# Side-chain swaps in a minibinder against a Streptomyces anti-sigma factor antagonist

The starting design was a 93-residue minibinder that laid two helices against its target, an anti-sigma factor antagonist from Streptomyces.

Target sequence: MGPPNLVPPANRYARTYRIDAFTVVELRGELDIDTARFVAPHLDLVSGGPPPLRVVVDLCPLEFVDCYGLSLLCRARRRVQVRGGELRTVCDRPSTLRLLRLTGLAEAFHPVPNLARAMGG

Starting design: MSFIERYAEIVYKPFFDEIRETIEEKFESGKSVDEVIDEFSDLGGLFTEQLKRLAKRMEKSGLPEKFDPDFEELAERIKDIFVEALRELAERR

Here is the predicted structure of the unmutated complex.
């Protein structure tokens, strides 16, 4: 039996899967204090589980994120970096990109418009 | 303090803690505390938008009883807490 306890079940707000050397966390719907409990296990996996040397967080299906949700993303990024990994971000939603800019996080997350750009360059 | 005010403080405090390094880098680049505070001058509008969206969700869930805050005033209070934290960081440099 493989490591089934390394991938949390997909839900309405998050799913995690692998493509090549990347672990992708796809977020959808809302990420805020009410929904965080559905997302946090997925972010904890990539920051605390087996060495995820390359992580992509796909924010394109995410319709809303507040500062609580941003703090979860920042924490995940920090944990991945401490383990020598890299967290890349995909986002093409103007409202989310504006939020990242106004909170000073655009340079840290350096979002690219689609998953292909995040995985290849 | 109302329910939404407590909620806003709980939500935004962890966020402020997480961006501290970004703010410290701005000070290390030579910006004054007033210059950094001015860079975040649009946060009041952003927080107003986020608080209004939260209130709509809470009304649909039926959690609080009657709820009708002055969102712009709440957002400015949260911004003031953030500005206070920036000044404390500047004093410790």
């Amino acid at each position: 039996m493989g490591p089934p306890n390394l991938v949390p079940p997909a839900n309405r707000y998050a799913r995690t899967y692998r493509i090549d050397a990347f672990t992708v966390v796809e977020l959808r719907g809302e990420l805020d204090i009410d929904t965080a409990r559905f997302v946090a296990p997925h972010l904890d996996l990539v920051s605390g589980g087996p060495p995820p040397l390359r992580v992509v967080v796909d924010l394109c299906p995410l319709e809303f994120v507040d500062c609580y949700g941003l703090s979860l993303l920042c924490r995940a990024r920090r944990r991945v970096q401490v383990r020598g990994g890299e967290l890349r971000t995909v986002c093409d939603r103007p409202s989310t990109l504006r939020l990242l800019r106004l909170t000073g996080l655009a340079e840290a997350f350096h979002p690219v418009p689609n998953l292909a750009r995040a995985m290849g360059g | 303090m109302s329910f939404i005010e407590r909620y806003a403080e709980i939500v935004y405090k962890p966020f402020f803690d997480e961006i501290r390094e970004t703010i410290e880098e701005k000070f290390e680049s030579g910006k004054s505390v007033d210059e950094v505070i001015d860079e975040f001058s649009d946060l009041g509008g952003l927080f107003t938008e986020q608080l209004k969206r939260l209130a709509k969700r809470m009304e649909k869930s039926g959690l609080p009883e009657k709820f009708d805050p002055d969102f712009e005033e709440l957002a400015e209070r949260i911004k003031d807490i953030f500005v206070e934290a920036l000044r404390e960081l500047a004093e410790r440099r």

On binder helix 1, Tyr7 and Val11 rested on target Ile33, Phe15 sat among target Cys67, Leu70 and Thr103, and Glu18 paired with target Arg75 and Arg78. Helix 2 ran from Phe40, against target Thr103, to Arg53 and Arg57, which formed salt bridges with target Glu30 and Asp32, respectively. All structures and binding effects were computed, and none was tested experimentally.

## 1. Gln50Asn

Benchmarked against the starting design, Gln50Asn ranked about equally for predicted binding. The shorter amide on helix 2 still met target Asp66 and also reached Phe64. Binder Phe40 gained target Leu102 while binder Tyr7 lost target Ile33, possibly an even trade. The swap was not kept.

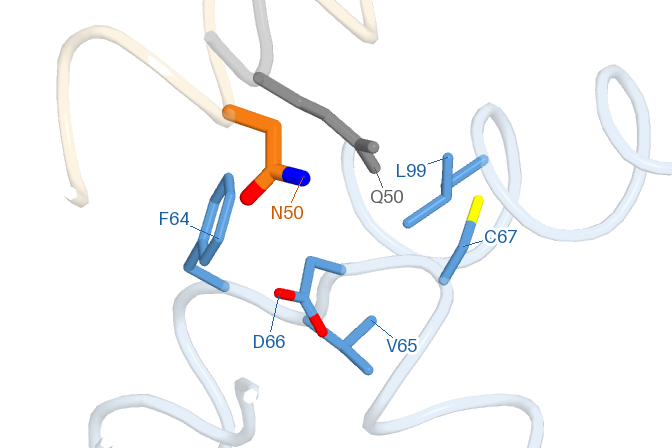
Gln50Asn near target Phe64, Asp66 and Cys67, with the old side chain gray, the new one orange and target residues blue. Throughout, dashed lines are the polar contacts of just the one model drawn; the text goes by what most predictions agree on, which may be fewer bonds.

## 2. Pro14Ala

Relative to the starting design, Pro14Ala was predicted to bind about the same. On helix 1, proline had grazed target Ser71, whereas alanine leaned on target Tyr68. This small nonpolar contact brought no evident advantage, and proline stayed.

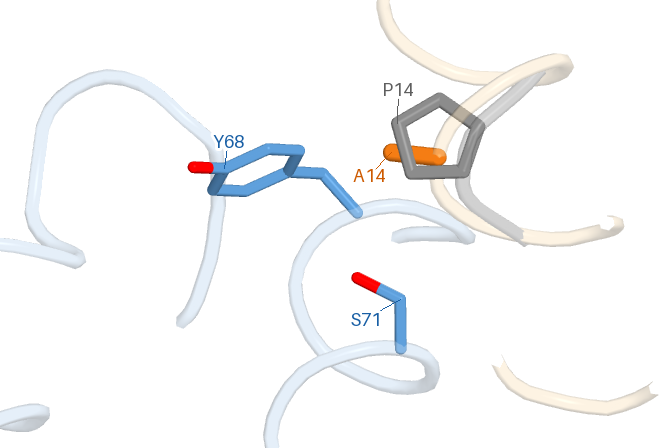
Pro14Ala beside target Tyr68 and Ser71.

## 3. Tyr7Lys

With Tyr7Lys, predicted binding improved, and this candidate became the current lead. Tyrosine on helix 1 had covered target Ile33, but lysine found no lasting partner. Elsewhere, binder Pro14 reached target Tyr68 and binder Lys26 and Phe40 reached target Gly104, although binder Arg53 lost its bridge to target Glu30. The benefit may have come from this adjusted fit.

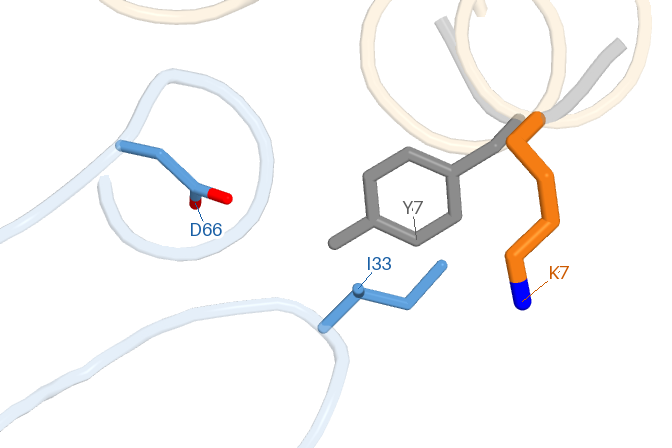
Tyr7Lys with target Ile33 and Asp66.

## 4. Leu43Met

The Leu43Met candidate lost predicted affinity and was set aside. Both side chains on helix 2 only brushed target Leu102 and Thr103, while binder Glu49 lost its bridge to target Arg98. Flexible methionine may have supported the local packing less well than branched leucine.

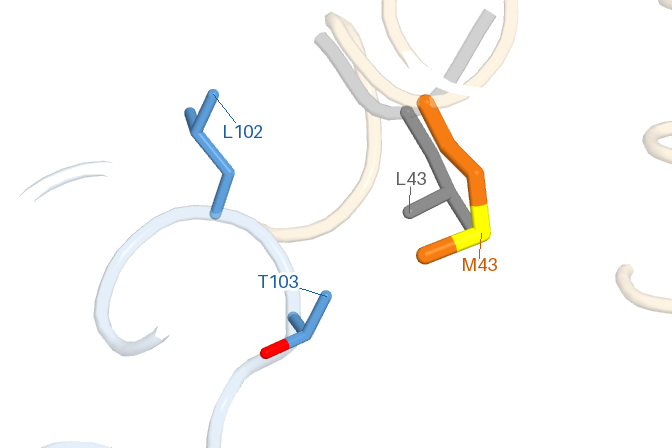
Leu43Met near target Leu102 and Thr103.

## 5. Phe27Leu

Phe27Leu was modeled as a poorer binder than the current lead and was dropped. Neither helix 1 residue engaged the target steadily, but binder Phe40 slipped away from target Gly104. The larger ring may have helped position the interface from within the binder.

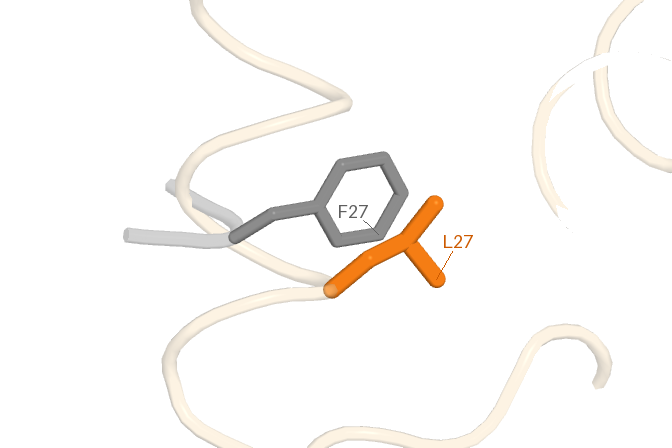
Phe27Leu, with no target residue close enough to show.

## 6. Arg53Leu

Following Arg53Leu, predicted binding was sharply reduced, so arginine stayed. Leucine on helix 2 still touched target Phe64, but binder Gln50 lost the lead's hydrogen bond to the backbone of target Cys67. New helix 1 contacts, including a bridge from Lys7 to target Asp34, did not compensate. Removing a positive charge near target Glu30 and Asp32 probably contributed.

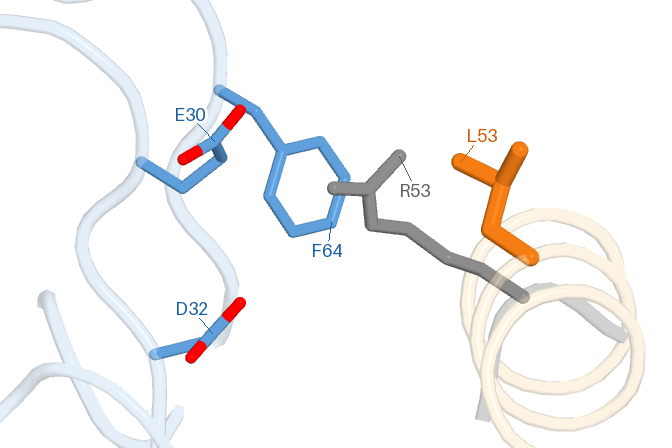
Arg53Leu with target Glu30, Asp32 and Phe64.

## 7. Gln50Gly

Against the current lead, Gln50Gly ranked far lower for predicted binding and was discarded. Glycine gave up both the contact with target Asp66 and the hydrogen bond to Cys67, and contacts shifted along both binder helices. It probably left a gap and may also have loosened helix 2.

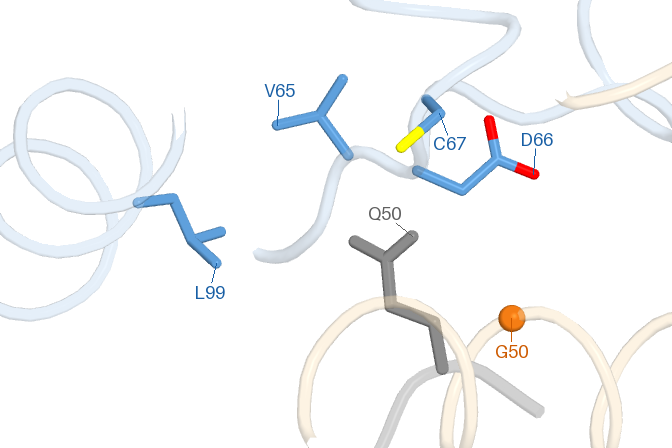
Gln50Gly near target Val65, Asp66, Cys67 and Leu99.

## 8. Lys31His

Compared with the current lead, Lys31His was expected to bind worse and was not adopted. Lysine in the binder's loop had formed a salt bridge with target Glu107. Histidine, shorter and mostly uncharged, held no steady contact, which plausibly explained the loss.

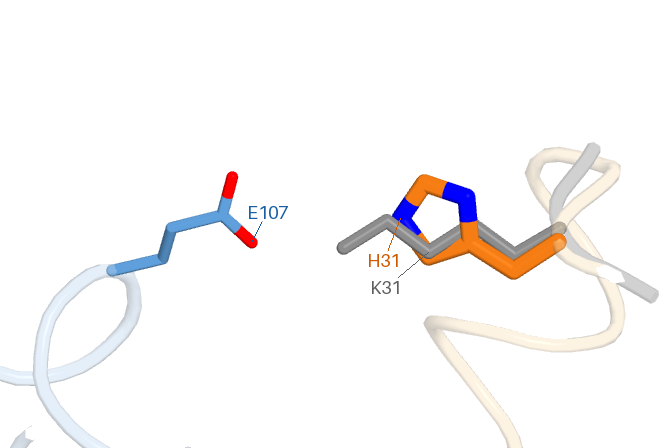
Lys31His beside target Glu107.

## 9. Glu49Val

For Glu49Val, computed binding was essentially unaffected, and the lead stood. Valine removed the salt bridge from helix 2 to target Arg98 and supplied no replacement. That ion pair apparently contributed little, perhaps because water competed for both charges.

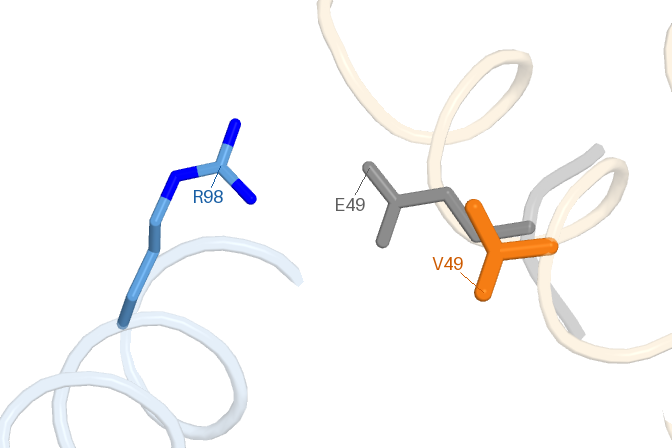
Glu49Val beside target Arg98.

## 10. Leu43Glu

The Leu43Glu candidate suffered a large loss of predicted affinity and was rejected. Leucine had only skimmed target Leu102 and Thr103, yet the variant could not be placed reliably on the target. A charge in a probably sheltered, nonpolar position may have disrupted the binder's packing.

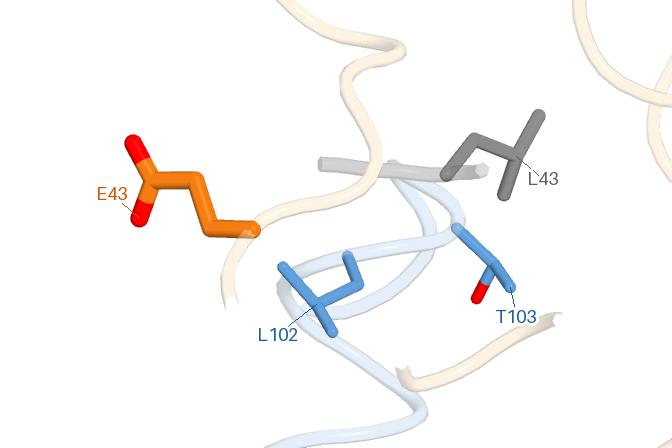
Leu43Glu overlaid on the earlier design's pose, near target Leu102 and Thr103.

## 11. Arg53Lys

Arg53Lys gave a poorer predicted binder than the current lead and was not retained. Lysine preserved both the charge and the contact with target Phe64, so the contacts did not explain the decline. Arginine's broad guanidinium group may have better suited this aromatic and acidic patch.

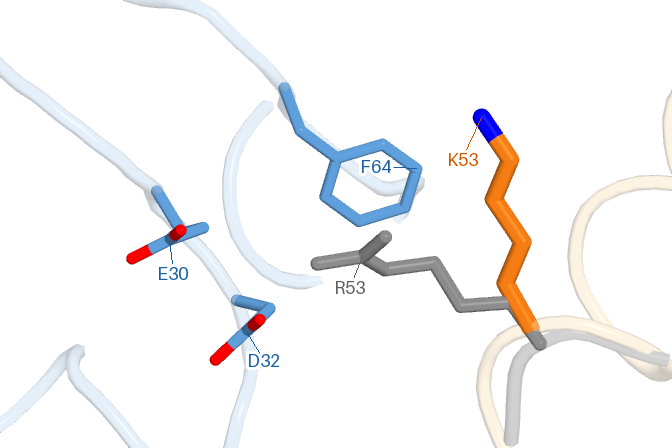
Arg53Lys with target Glu30, Asp32 and Phe64.

## 12. Phe40His

After Phe40His, modeled binding was reduced, and phenylalanine stayed. Histidine remained against target Thr103 and hydrogen-bonded to its backbone, but lost Gly104. The polar bond apparently could not replace the fit of the nonpolar ring.

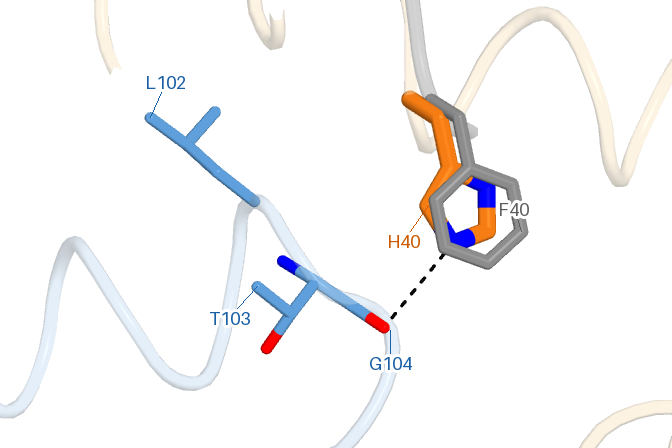
Phe40His against target Leu102, Thr103 and Gly104.

## 13. Phe15Ser

Benchmarked against the current lead, Phe15Ser ranked far lower for predicted binding and was dropped. Phenylalanine had nestled among target Cys67, Leu70 and Thr103, whereas the variant had no dependable bound arrangement. Small, polar serine probably left this hydrophobic site unfilled.

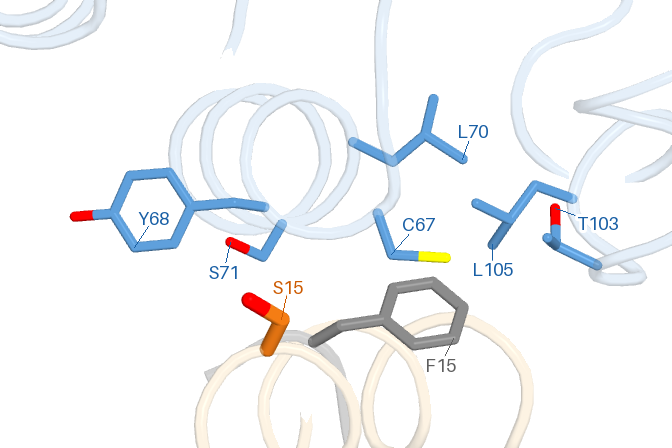
Phe15Ser among target Cys67, Leu70, Thr103 and Leu105.

## 14. Gln50Phe

Relative to the current lead, Gln50Phe was predicted to bind far worse and was rejected. Its position on the target was uncertain. A phenyl ring could not reproduce glutamine's hydrogen bond to target Cys67 and may have been too bulky beside target Asp66.

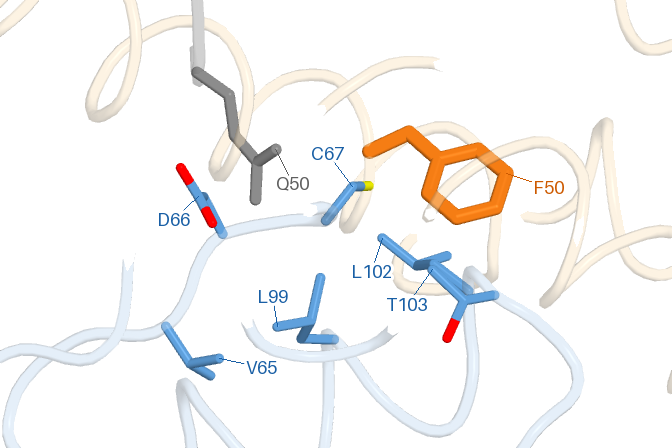
Gln50Phe overlaid on the earlier design's pose, near target Asp66, Cys67 and Leu99.

## 15. Pro14Ser

With Pro14Ser, predicted binding was about unchanged, so proline remained. Serine kept the contact with target Tyr68 and added a hydrogen bond to Ser71. Binder Lys7 and Val11 also gained target Asp34 and Cys67, respectively. The cost of removing water from polar groups may have offset these additions.

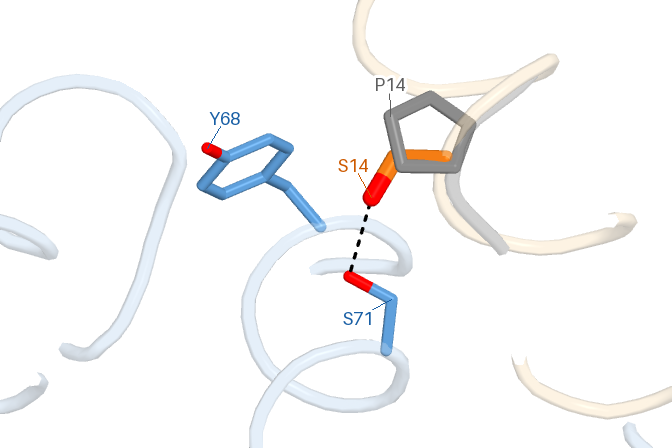
Pro14Ser beside target Tyr68 and Ser71.

## 16. Glu25Asp

The Glu25Asp candidate roughly kept its predicted affinity and did not replace the lead. Shortening this helix 1 side chain broke its salt bridge with target Arg77, suggesting that the pairing was dispensable.

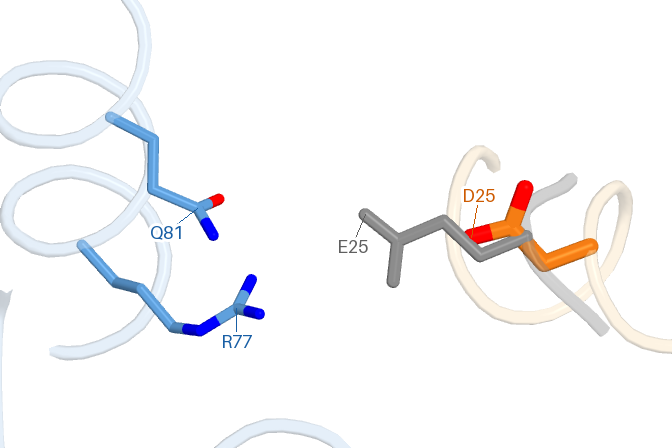
Glu25Asp near target Arg77 and Gln81.

## 17. Phe40Trp

Phe40Trp was computed to be a poorer binder than the current lead and was set aside. Like histidine, tryptophan lay against target Thr103 and bonded to its backbone but lost Gly104. An aromatic ring alone seemed insufficient without phenylalanine's shape.

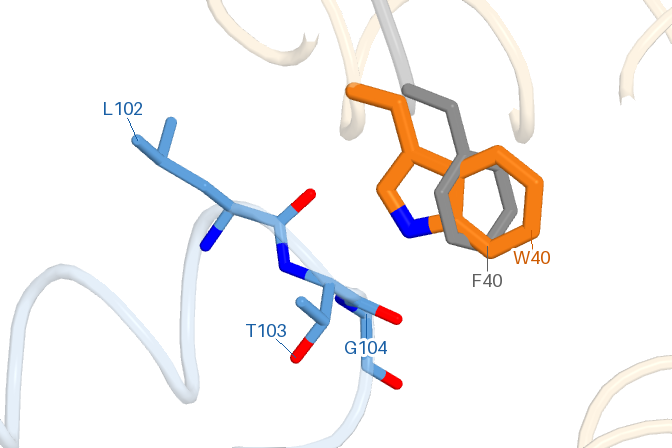
Phe40Trp against target Leu102, Thr103 and Gly104.

## 18. Lys13Glu

Following Lys13Glu, predicted binding was enhanced, and this candidate became the current lead. Neither helix 1 residue touched the target consistently, so direct contacts offered no explanation. The charge reversal may have stabilized the helix or improved longer-range attraction to the target's arginines.

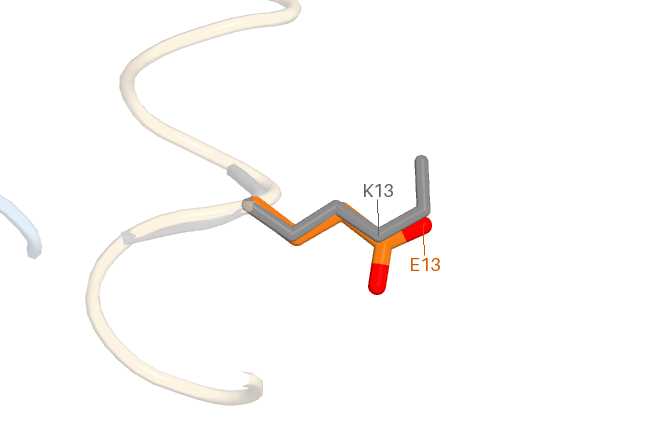
Lys13Glu, with no target residue close enough to show.

## 19. Phe40Leu

Against the current lead, Phe40Leu ranked far lower for predicted binding and was not kept. Leucine held target Thr103 but lost Gly104, and a new contact between binder Val11 and target Cys67 did not compensate. Leucine probably covered this surface less well than a flat ring.

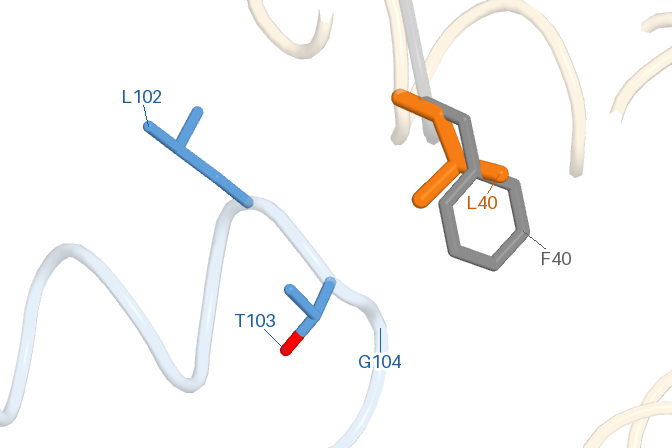
Phe40Leu against target Leu102, Thr103 and Gly104.

## The final design and what the target favored

The best design carried Tyr7Lys and Lys13Glu and ranked far above the start for predicted binding. Its interface was modeled with confidence, with binder Lys7 now resting on target Ile33.

Final design: MSFIERKAEIVYEPFFDEIRETIEEKFESGKSVDEVIDEFSDLGGLFTEQLKRLAKRMEKSGLPEKFDPDFEELAERIKDIFVEALRELAERR

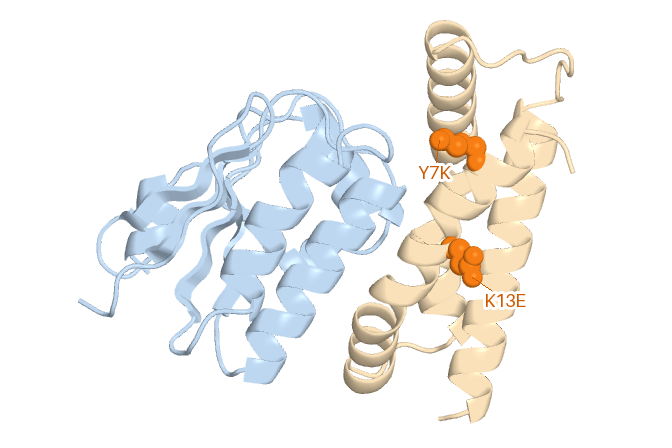
The final complex, with the target pale blue, the binder pale orange and the Tyr7Lys and Lys13Glu side chains as orange spheres.

The predictions favored phenylalanine at two binder positions: 15, among target Cys67, Leu70 and Thr103, and 40, across target Thr103 and Gly104. They also favored an amide at binder position 50 beside target Asp66, with glutamine bonding to the target backbone and asparagine tolerated in the starting design. Arginine was preferred at binder position 53, where it ultimately met target Phe64 and Asp32, and lysine at 31, opposite target Glu107.

Binder Leu43 and Phe27 appeared to support the interface despite little or no target contact. Positions 14, 25 and 49 tolerated the swaps tried, while lysine at 7 and glutamate at 13 improved predicted binding, probably indirectly. The predictions weighed most heavily against a small polar residue at binder position 15, leucine at 40 or 53, a negative charge at 43, and either glycine or a bulky ring at 50.